# Antibody variants against phosphocarrier protein HPr

The target is phosphocarrier protein HPr from Actinomycetes: MVKETITIKAAEGLHARPAAEFVRIAATAGHAVLIAKSNGNKVRGDSILSLLSLGVKQGEKLTIEVTGPDEESLLQSLITVVSGSNNR

Starting antibody Fv, with heavy (HC) and light (LC) chains each numbered sequentially: VH: EVQLVESGGGLVRPGRSLRLSCTVSGFTISEYRMSWVRQAPGKGLEWISFIRAKRFESTKEYAASVKGRFTISRDDSKNIAYLQMNSLKTEDTAVYYCTRRFYTSLPYRNNYGRGVWGQGTTVTVSS VL: DIQMTQSPSSLSASVGDRVTITCRTSQDIRKFLAWYQQKPGKAPKLLIFDASKLETGVPSRFSGSGSGTVFTLTISSLQPEDFAAYYCQQYQTNTRTFGQGTRLEIK

The predicted pose of the binder on its target:
């Protein structure tokens, strides 16, 4: 298992477009992906409903956990999707 | 150019210890999982351990055959991975390779995801 | 641990032959299988990952197929440099089990 915490900088938070891309990558990777916002409960990262239910807002921290054969690479891809929606 | 160079092998008696080093050039190990694989004479390959990158708390995994006797570690400031081998047995006789694991097809793959192997160091455990 | 069984254990073939090596696993590993080539005195070289994807620089005569519990490596037209040992490896689990190997020898 690997994990990393990132801060969501987009004004809309983690909205539908980056959330859909995140789920698409997570659902096709054959890995277990869990996500949580600050001190919140973990939800499945391969479910669009679960991801959007977190209601992640600008400035909130999102923790992404990945377990599987290529967990480091998948985690980096998922971070890129979420960070790519921010003003980098 | 990427290189991994193993050292510290030799002839030892059963029950003794050895420390193997994997000296790396051409990339910074701080970002990578580092692994050890061994090959007994005339036998196949056996994965023995890996250590995750520091940002993942340098968590470690071991094969059942070495768990409790071998310890993997890393010194990212020196760009070296280590394998401490305690309570050596004759069945530990092998060539020991350090490796950087390969990664599969993912969006940021250039040379990042390529696996790399050293040439190995020989450990012989004999009375 | 996931047991990996290669067949055949050794094989004699001529330059130009088509060669197939099989790897069977004791558990479903989906597509997480790699094939390695090893020449005497050398470190293993990755040929195929994710069951069927060629590593960069590997000749197109090498191909892999399969999923789940049965996988194959095929060399479509054997070249002199292909005489080596071949290993499958699963990476579905952390234990990273290898097959026992297949020696490919010149006839």
């Amino acid at each position: 298992m690997v994990k990393e915490t990132i801060t969501i900088k987009a004004a809309e938070g983690l909205h539908a477009r980056p959330a859909a891309e995140f789920v698409r990558i997570a659902a096709t990777a054959g890995h277990a992906v869990l996500i949580a916002k600050s001190n919140g409960n973990k939800v499945r990262g391969d479910s669009i409903l679960s991801l959007l239910s977190l209601g992640v807002k600008q400035g909130e921290k999102l923790t992404i956990e990945v377990t599987g054969p290529d967990e480091e690479s998948l985690l980096q891809s998922l971070i890129t999707v979420v960070s790519g929606s921010n003003n980098r | 150019e990427v290189q991994l160079v193993e050292s510290g092998g030799g002839l030892v008696r059963p029950g003794r210890s050895l420390r193997l080093s994997c000296t790396v050039s051409g990339f910074t190990i701080s970002e990578y999982r580092m692994s050890w694989v061994r090959q007994a004479p005339g036998k196949g390959l056996e994965w023995i351990s890996f250590i995750r990158a520091k940002r993942f708390e340098s968590t470690k995994e071991y094969a059942a055959s070495v768990k409790g006797r071998f310890t993997i570690s890393r010194d990212d400031s020196k760009n070296i991975a280590y394998l401490q081998m305690n309570s050596l047995k004759t069945e530990d006789t092998a060539v020991y390779y350090c490796t950087r694991r390969f990664y599969t097809s993912l969006p940021y793959r250039n040379n990042y995801g390529r696996g790399v192997w050293g040439q190995g160091t020989t450990v012989t455990v004999s009375s | 641990d996931i047991q990996m069984t290669q067949s055949p254990s050794s094989l004699s073939a001529s330059v130009g032959d088509r060669v197939t090596i099989t790897c069977r696993t004791s558990q479903d590993i989906r597509k997480f299988l790699a094939w390695y080539q090893q020449k005497p005195g050398k470190a293993p070289k990755l040929l195929i990952f994710d069951a069927s994807k060629l590593e960069t620089g590997v000749p197109s005569r090498f191909s892999g197929s399969g999923s789940g519990t049965v996988f194959t490596l095929t060399i479509s037209s054997l070249q002199p440099e292909d005489f080596a040992a071949y290993y499958c490896q699963q990476y579905q689990t952390n234990t990273r089990t290898f097959g026992q190997g297949t020696r490919l020898e010149i006839k």

All structures and binding changes here are computational predictions, not observations.

## CDR arginines and their neighbours

The first variant combines HC R33H, HC R55H and LC R30E. HC Arg33 forms salt bridges with target Glu71 and Glu72, HC Arg55 pairs with target Glu4, and LC Arg30 rests against target Gly30. Predicted affinity is far lower. No reliable pose emerges, plausibly because mostly neutral histidines cannot replace arginines facing carboxylates.

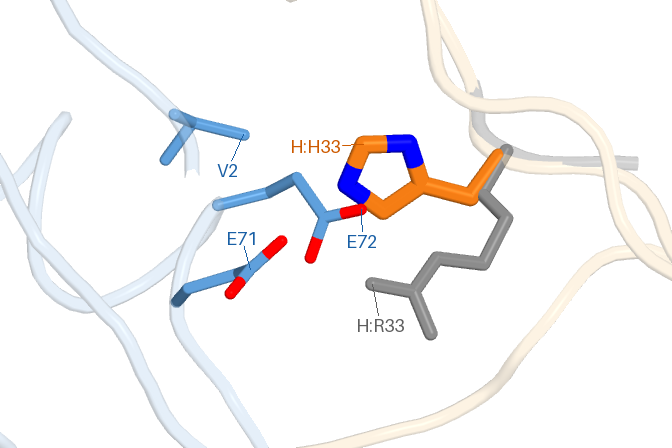
HC R33H overlaid on the earlier pose near target Glu71 and Glu72, with the old side chain gray, the new one orange and target residues blue. These views use one predicted model apiece and draw its polar contacts as dashes; the description keeps to bonds found in a majority of the models.

Next come HC R101E and P107L. Arg101 bridges to target Asp70 and Glu72 and hydrogen-bonds to the Pro69 backbone; HC Pro107 has no stable contact. Predicted binding is greatly reduced. With no dependable pose, charge reversal cannot be separated from a possible change in loop shape.

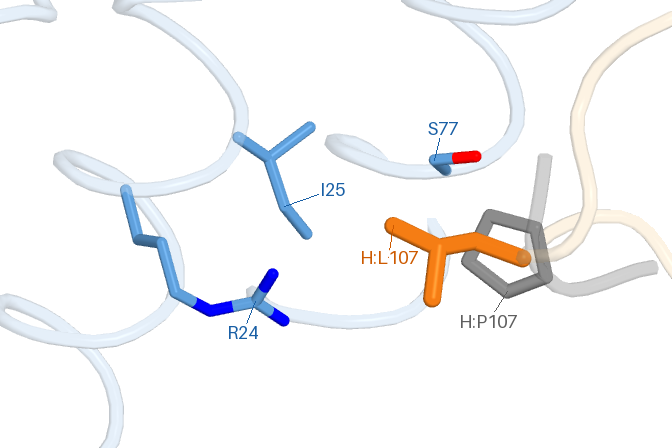
HC P107L with target Arg24, Ile25 and Ser77.

HC R55Y replaces the salt-bridge partner of target Glu4, while LC Y91L replaces a tyrosine that grazes target Pro69. Predicted affinity decreases. In a shifted pose, HC Tyr55 packs against and hydrogen-bonds to Glu4, LC Leu91 meets Pro69, and LC Arg30 leaves target Gly30. A neutral hydrogen bond may be a poor substitute for the charge pair.

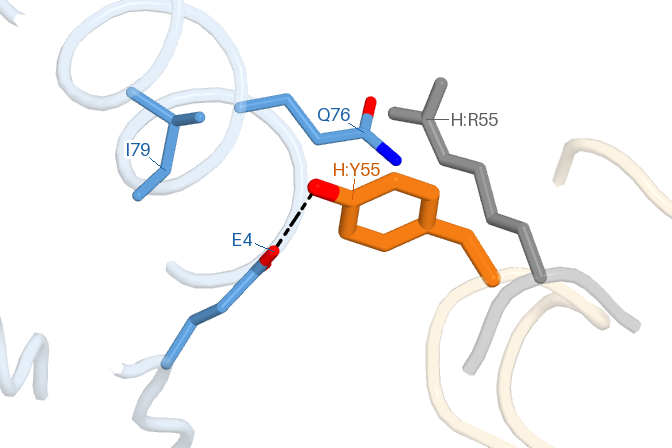
HC R55Y near target Glu4 and Gln76, with the old binder overlaid on the new pose.

HC R52T and LC R30F change the arginines that pair with target Glu71 and lie against target Gly30, respectively. The modelled interaction gets much weaker. No pose is trustworthy, but threonine lacks both the reach and the charge to engage Glu71 as arginine does.

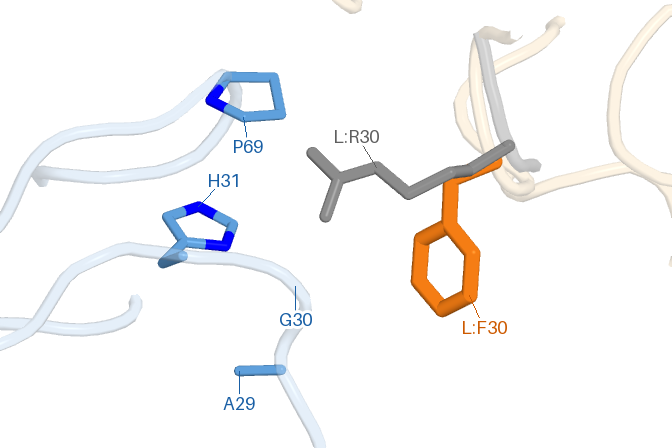
LC R30F beside target Ala29, Gly30, His31 and Pro69.

## CDR-H2 and CDR-H3 along the target helix

HC R55Q, T104N and Y108D alter, in turn, a salt bridge to target Glu4, a hydrogen bond to Asp70, and packing against Ser73 and Gln76. Predicted affinity decreases sharply. The placement is uncertain; removing a positive charge and adding a negative one probably suits this acidic surface poorly.

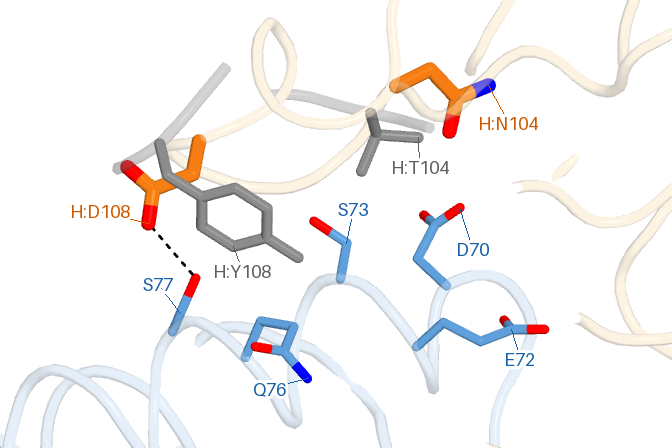
HC Y108D and T104N near target Asp70, Ser73 and Gln76.

HC F56Y changes a ring packed against target Val2, Glu72 and Leu75, and HC L106G removes a side chain that only brushes target Ser73 and Ser77. Predicted binding is improved, making this the best design so far. HC Tyr56 keeps the packing and adds a hydrogen bond to target Gln76. HC Gly106 still makes little contact, but HC Tyr103 now hydrogen-bonds to target Glu72, and HC Ser105 and Pro107 engage target Ser73. The new hydroxyl, a more flexible loop, or both could be responsible.

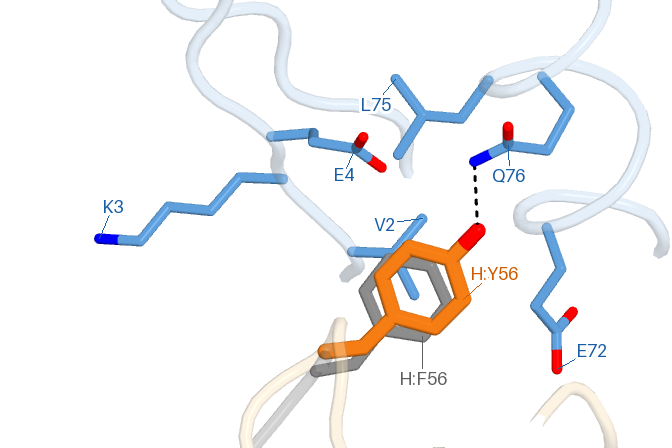
HC F56Y with target Val2, Glu72, Leu75 and Gln76.

On this new background, HC R101E is paired with Y103K. Arg101 holds target Pro69, Asp70 and Glu72, while Tyr103 packs against and hydrogen-bonds to Glu72. Predicted binding is essentially unchanged, and the pair is not kept. HC Glu101 has no lasting contact, but HC Lys103 forms a salt bridge with Glu72, which may offset the loss.

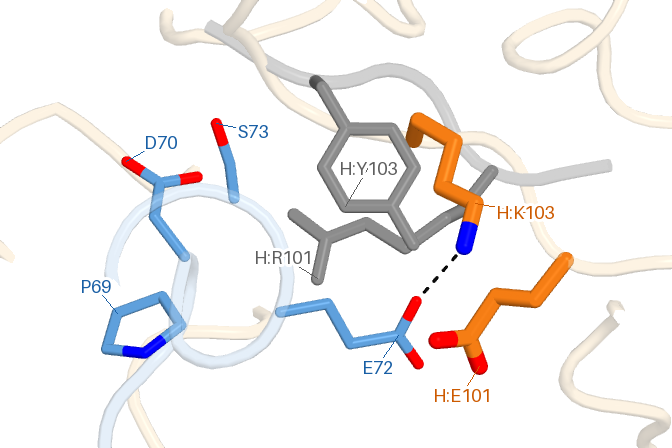
HC Y103K and R101E near target Asp70 and Glu72.

## Around target Asp70, Glu71 and Glu72

HC R52L, Y56R and R101I replace the partner of target Glu71, the ring on Val2, Glu72 and Leu75, and the arginine at Pro69, Asp70 and Glu72. Predicted affinity is much lower. The pose moves, and HC Arg56 bridges to Glu71 and Glu72 while HC Arg33 loses both. HC Leu52 and Ile101 make little or no contact. The new arginine seems to displace existing charge pairs instead of adding to them.

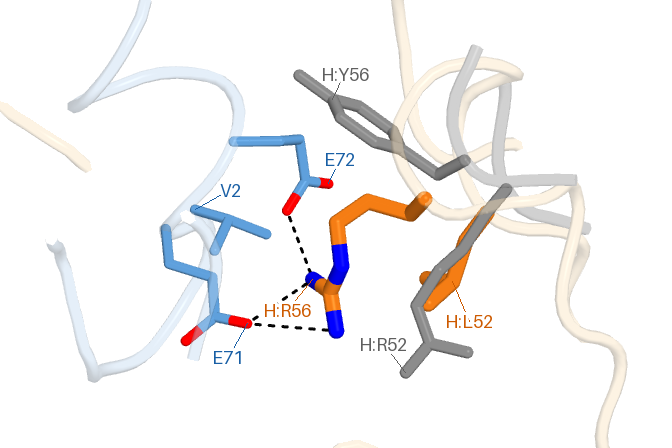
HC Y56R and R52L near target Val2, Glu71 and Glu72, with the old binder overlaid on the new pose.

Another variant carries HC R33D, HC R55F and LC F32I. The arginines pair with target Glu71, Glu72 and Glu4, and LC Phe32 covers target Gly30 and Pro69. The modelled interaction gets far weaker. No convincing pose results; an aspartate facing the glutamates would likely be repelled.

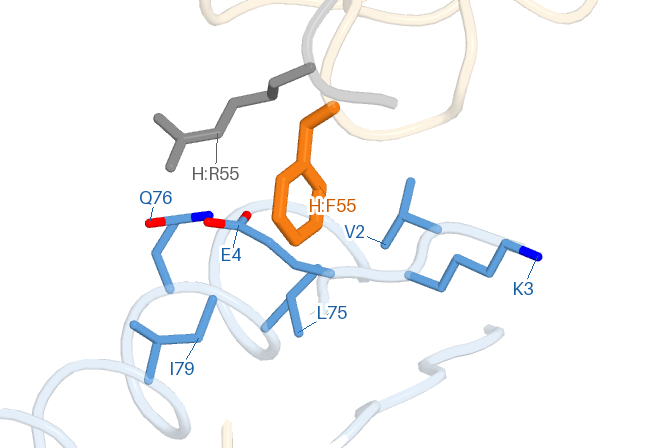
HC R55F overlaid on the earlier pose near target Glu4, Leu75 and Gln76.

HC R55E, E57L and Y103W change residues that respectively pair with target Glu4, skim Lys3 and hydrogen-bond to Glu72. Predicted binding is strongly reduced. The complex cannot be placed reliably, though repulsion between HC Glu55 and target Glu4 is a reasonable suspect.

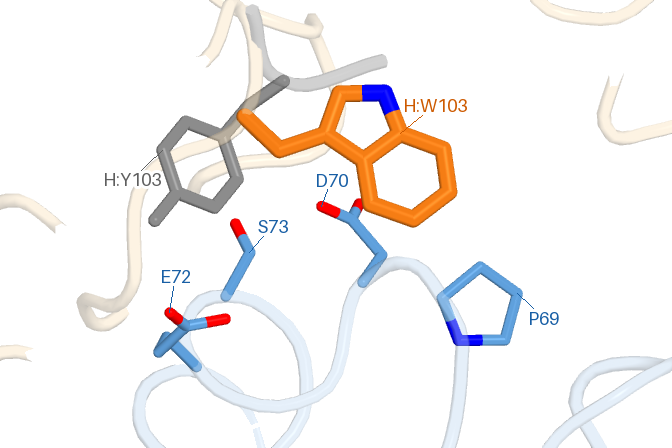
HC Y103W overlaid on the earlier pose near target Asp70, Glu72 and Ser73.

HC R33N and R52A together replace the arginines that converge on target Glu71, with Arg33 also reaching Glu72. Predicted affinity decreases greatly. No credible pose remains, consistent with Glu71 needing positive partners.

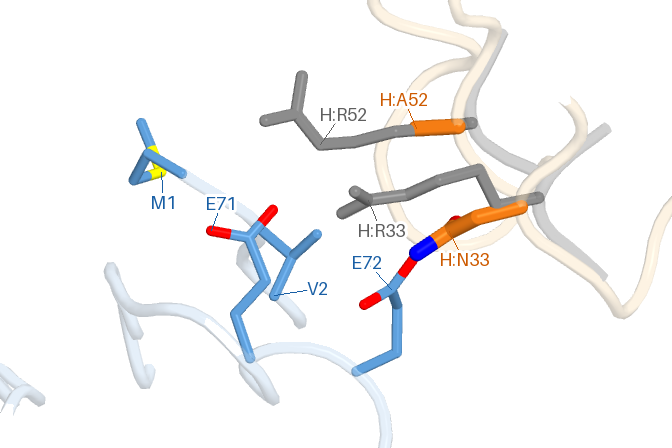
HC R33N and R52A overlaid on the earlier pose near target Glu71 and Glu72.

HC R33K and Y103I act on the salt bridges to target Glu71 and Glu72 and the tyrosine's hydrogen bond to Glu72. Predicted affinity is far lower. In a shifted pose, HC Lys33 pairs with Asp70 and Glu72 instead, HC Ile103 lies against target Ser73, and HC Thr104 loses Asp70. Charge alone may not reproduce arginine's geometry, though the missing tyrosine could matter as much.

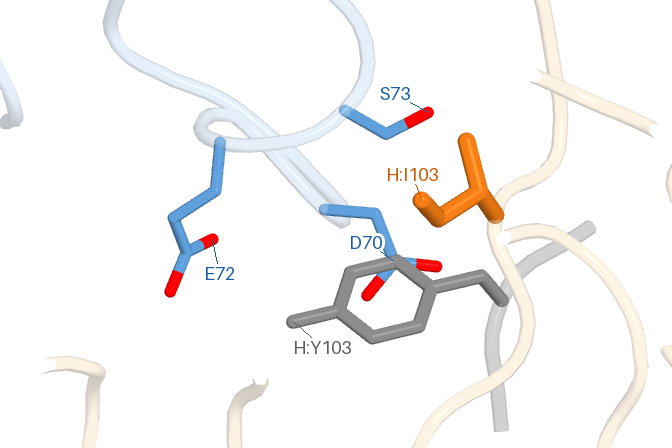
HC Y103I with target Asp70, Glu72 and Ser73.

## CDR-H3 and CDR-L1

HC T104H replaces a hydrogen-bond partner of target Asp70, and LC F32L replaces the ring over target Gly30 and Pro69. The modelled interaction gets weaker. HC His104 still bonds to Asp70, but LC Leu32 reaches only Pro69, and LC Arg30 also loses Gly30. Thinner packing on this loop may explain the decline.

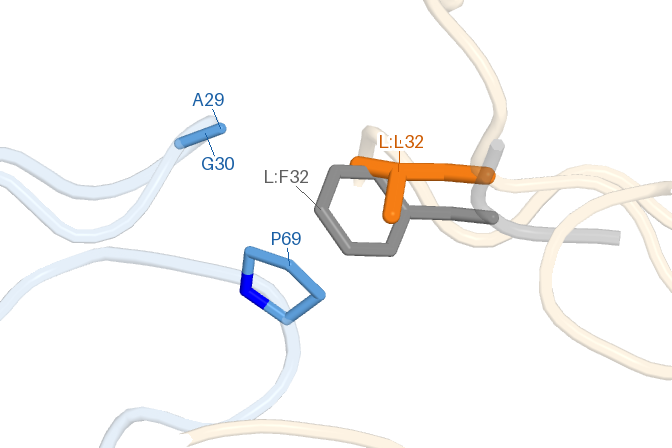
LC F32L beside target Ala29, Gly30 and Pro69.

HC Y103L, HC S105N and LC R30N are tested together. Tyr103 hydrogen-bonds to target Glu72, Ser105 to Asp70 and Ser73, and Arg30 packs against Gly30. Predicted binding is greatly reduced. HC Asn105 keeps backbone hydrogen bonds, but HC Leu103 trades Glu72 for Ser73, LC Asn30 disengages, and HC Pro107 and Tyr108 lose some packing. These losses probably add up.

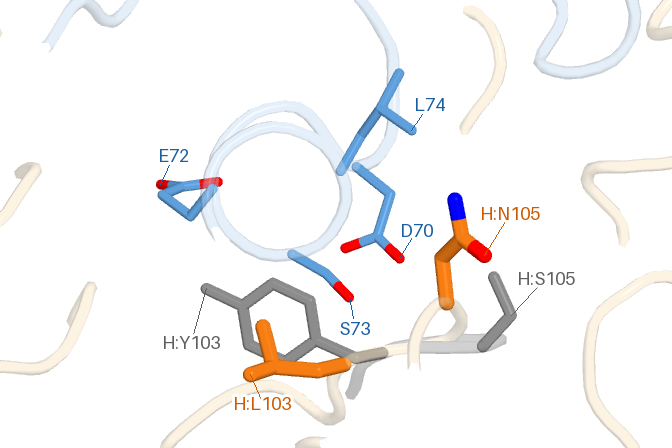
HC S105N and Y103L near target Asp70, Glu72 and Ser73.

HC R55Y, T104G and Y108D replace the partners of target Glu4, of Asp70, and of Glu72, Ser73 and Gln76, respectively. Predicted affinity is much lower. No pose is dependable, but as in the earlier Y108D variant, a packing ring gives way to a carboxylate near acidic residues.

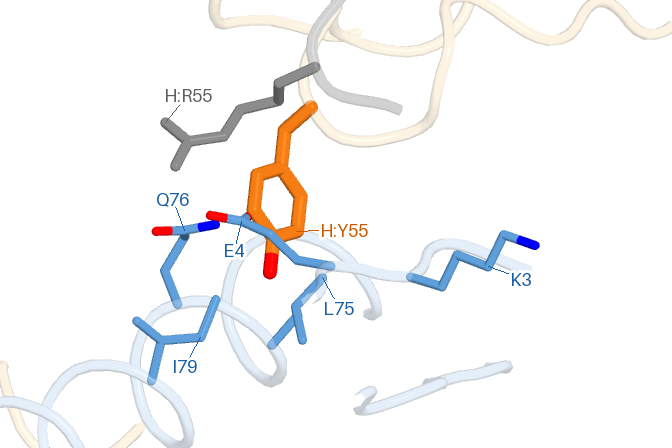
HC R55Y overlaid on the earlier pose near target Glu4 and Gln76.

HC R101E and Y103K return, now with LC F32Y. Arg101 contacts target Pro69, Asp70 and Glu72, Tyr103 contacts Glu72, and Phe32 covers Gly30 and Pro69. Predicted affinity increases, and all three mutations are kept. The pose shifts: LC Tyr32 packs against Pro69 and Asp70 and hydrogen-bonds to Asp70, while HC Arg55 gains a hydrogen bond to target Gln76. HC Glu101 has no stable contact and HC Lys103 only grazes Glu72. Since the HC pair alone makes no clear difference, the gain points to F32Y on this background, probably through its hydroxyl.

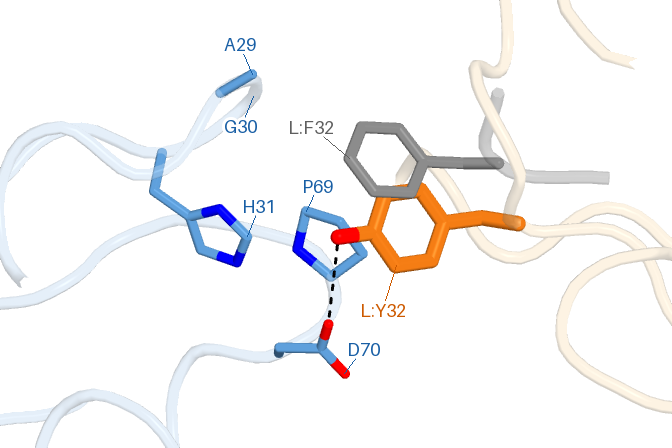
LC F32Y with target Gly30, Pro69 and Asp70.

## What the predictions favor

The best design overall carries HC F56Y, R101E, Y103K and L106G with LC F32Y: VH: EVQLVESGGGLVRPGRSLRLSCTVSGFTISEYRMSWVRQAPGKGLEWISFIRAKRYESTKEYAASVKGRFTISRDDSKNIAYLQMNSLKTEDTAVYYCTREFKTSGPYRNNYGRGVWGQGTTVTVSS VL: DIQMTQSPSSLSASVGDRVTITCRTSQDIRKYLAWYQQKPGKAPKLLIFDASKLETGVPSRFSGSGSGTVFTLTISSLQPEDFAAYYCQQYQTNTRTFGQGTRLEIK

Its predicted affinity is far higher than that of the starting antibody, with moderate confidence in the modelled interface.

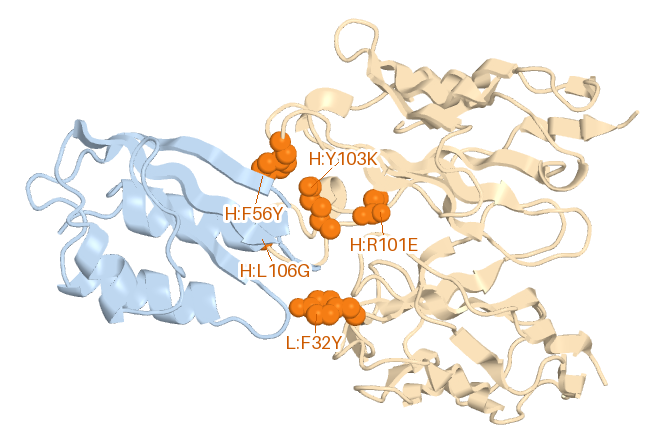
The whole final complex, with the target pale blue, the binder pale orange and side chains that differ from the start as orange spheres.

The predictions favor arginines at HC 33, 52 and 55, facing target Glu71, Glu72 and Glu4. Every variant changing one has lower predicted affinity, although none changes it alone. HC Arg101, by contrast, is replaceable alongside Y103K.

Tyrosine suits HC 56 and LC 32, where the ring packs while the hydroxyl can reach target Gln76 or Asp70. HC Thr104 supplies another hydrogen bond to Asp70, and LC Arg30 lies against target Ala29 and Gly30.

The combined variants argue against acids at HC 33, 55 or 108, aliphatic side chains at HC 103 or LC 32, and new charge pairs that come at the expense of the established arginine contacts.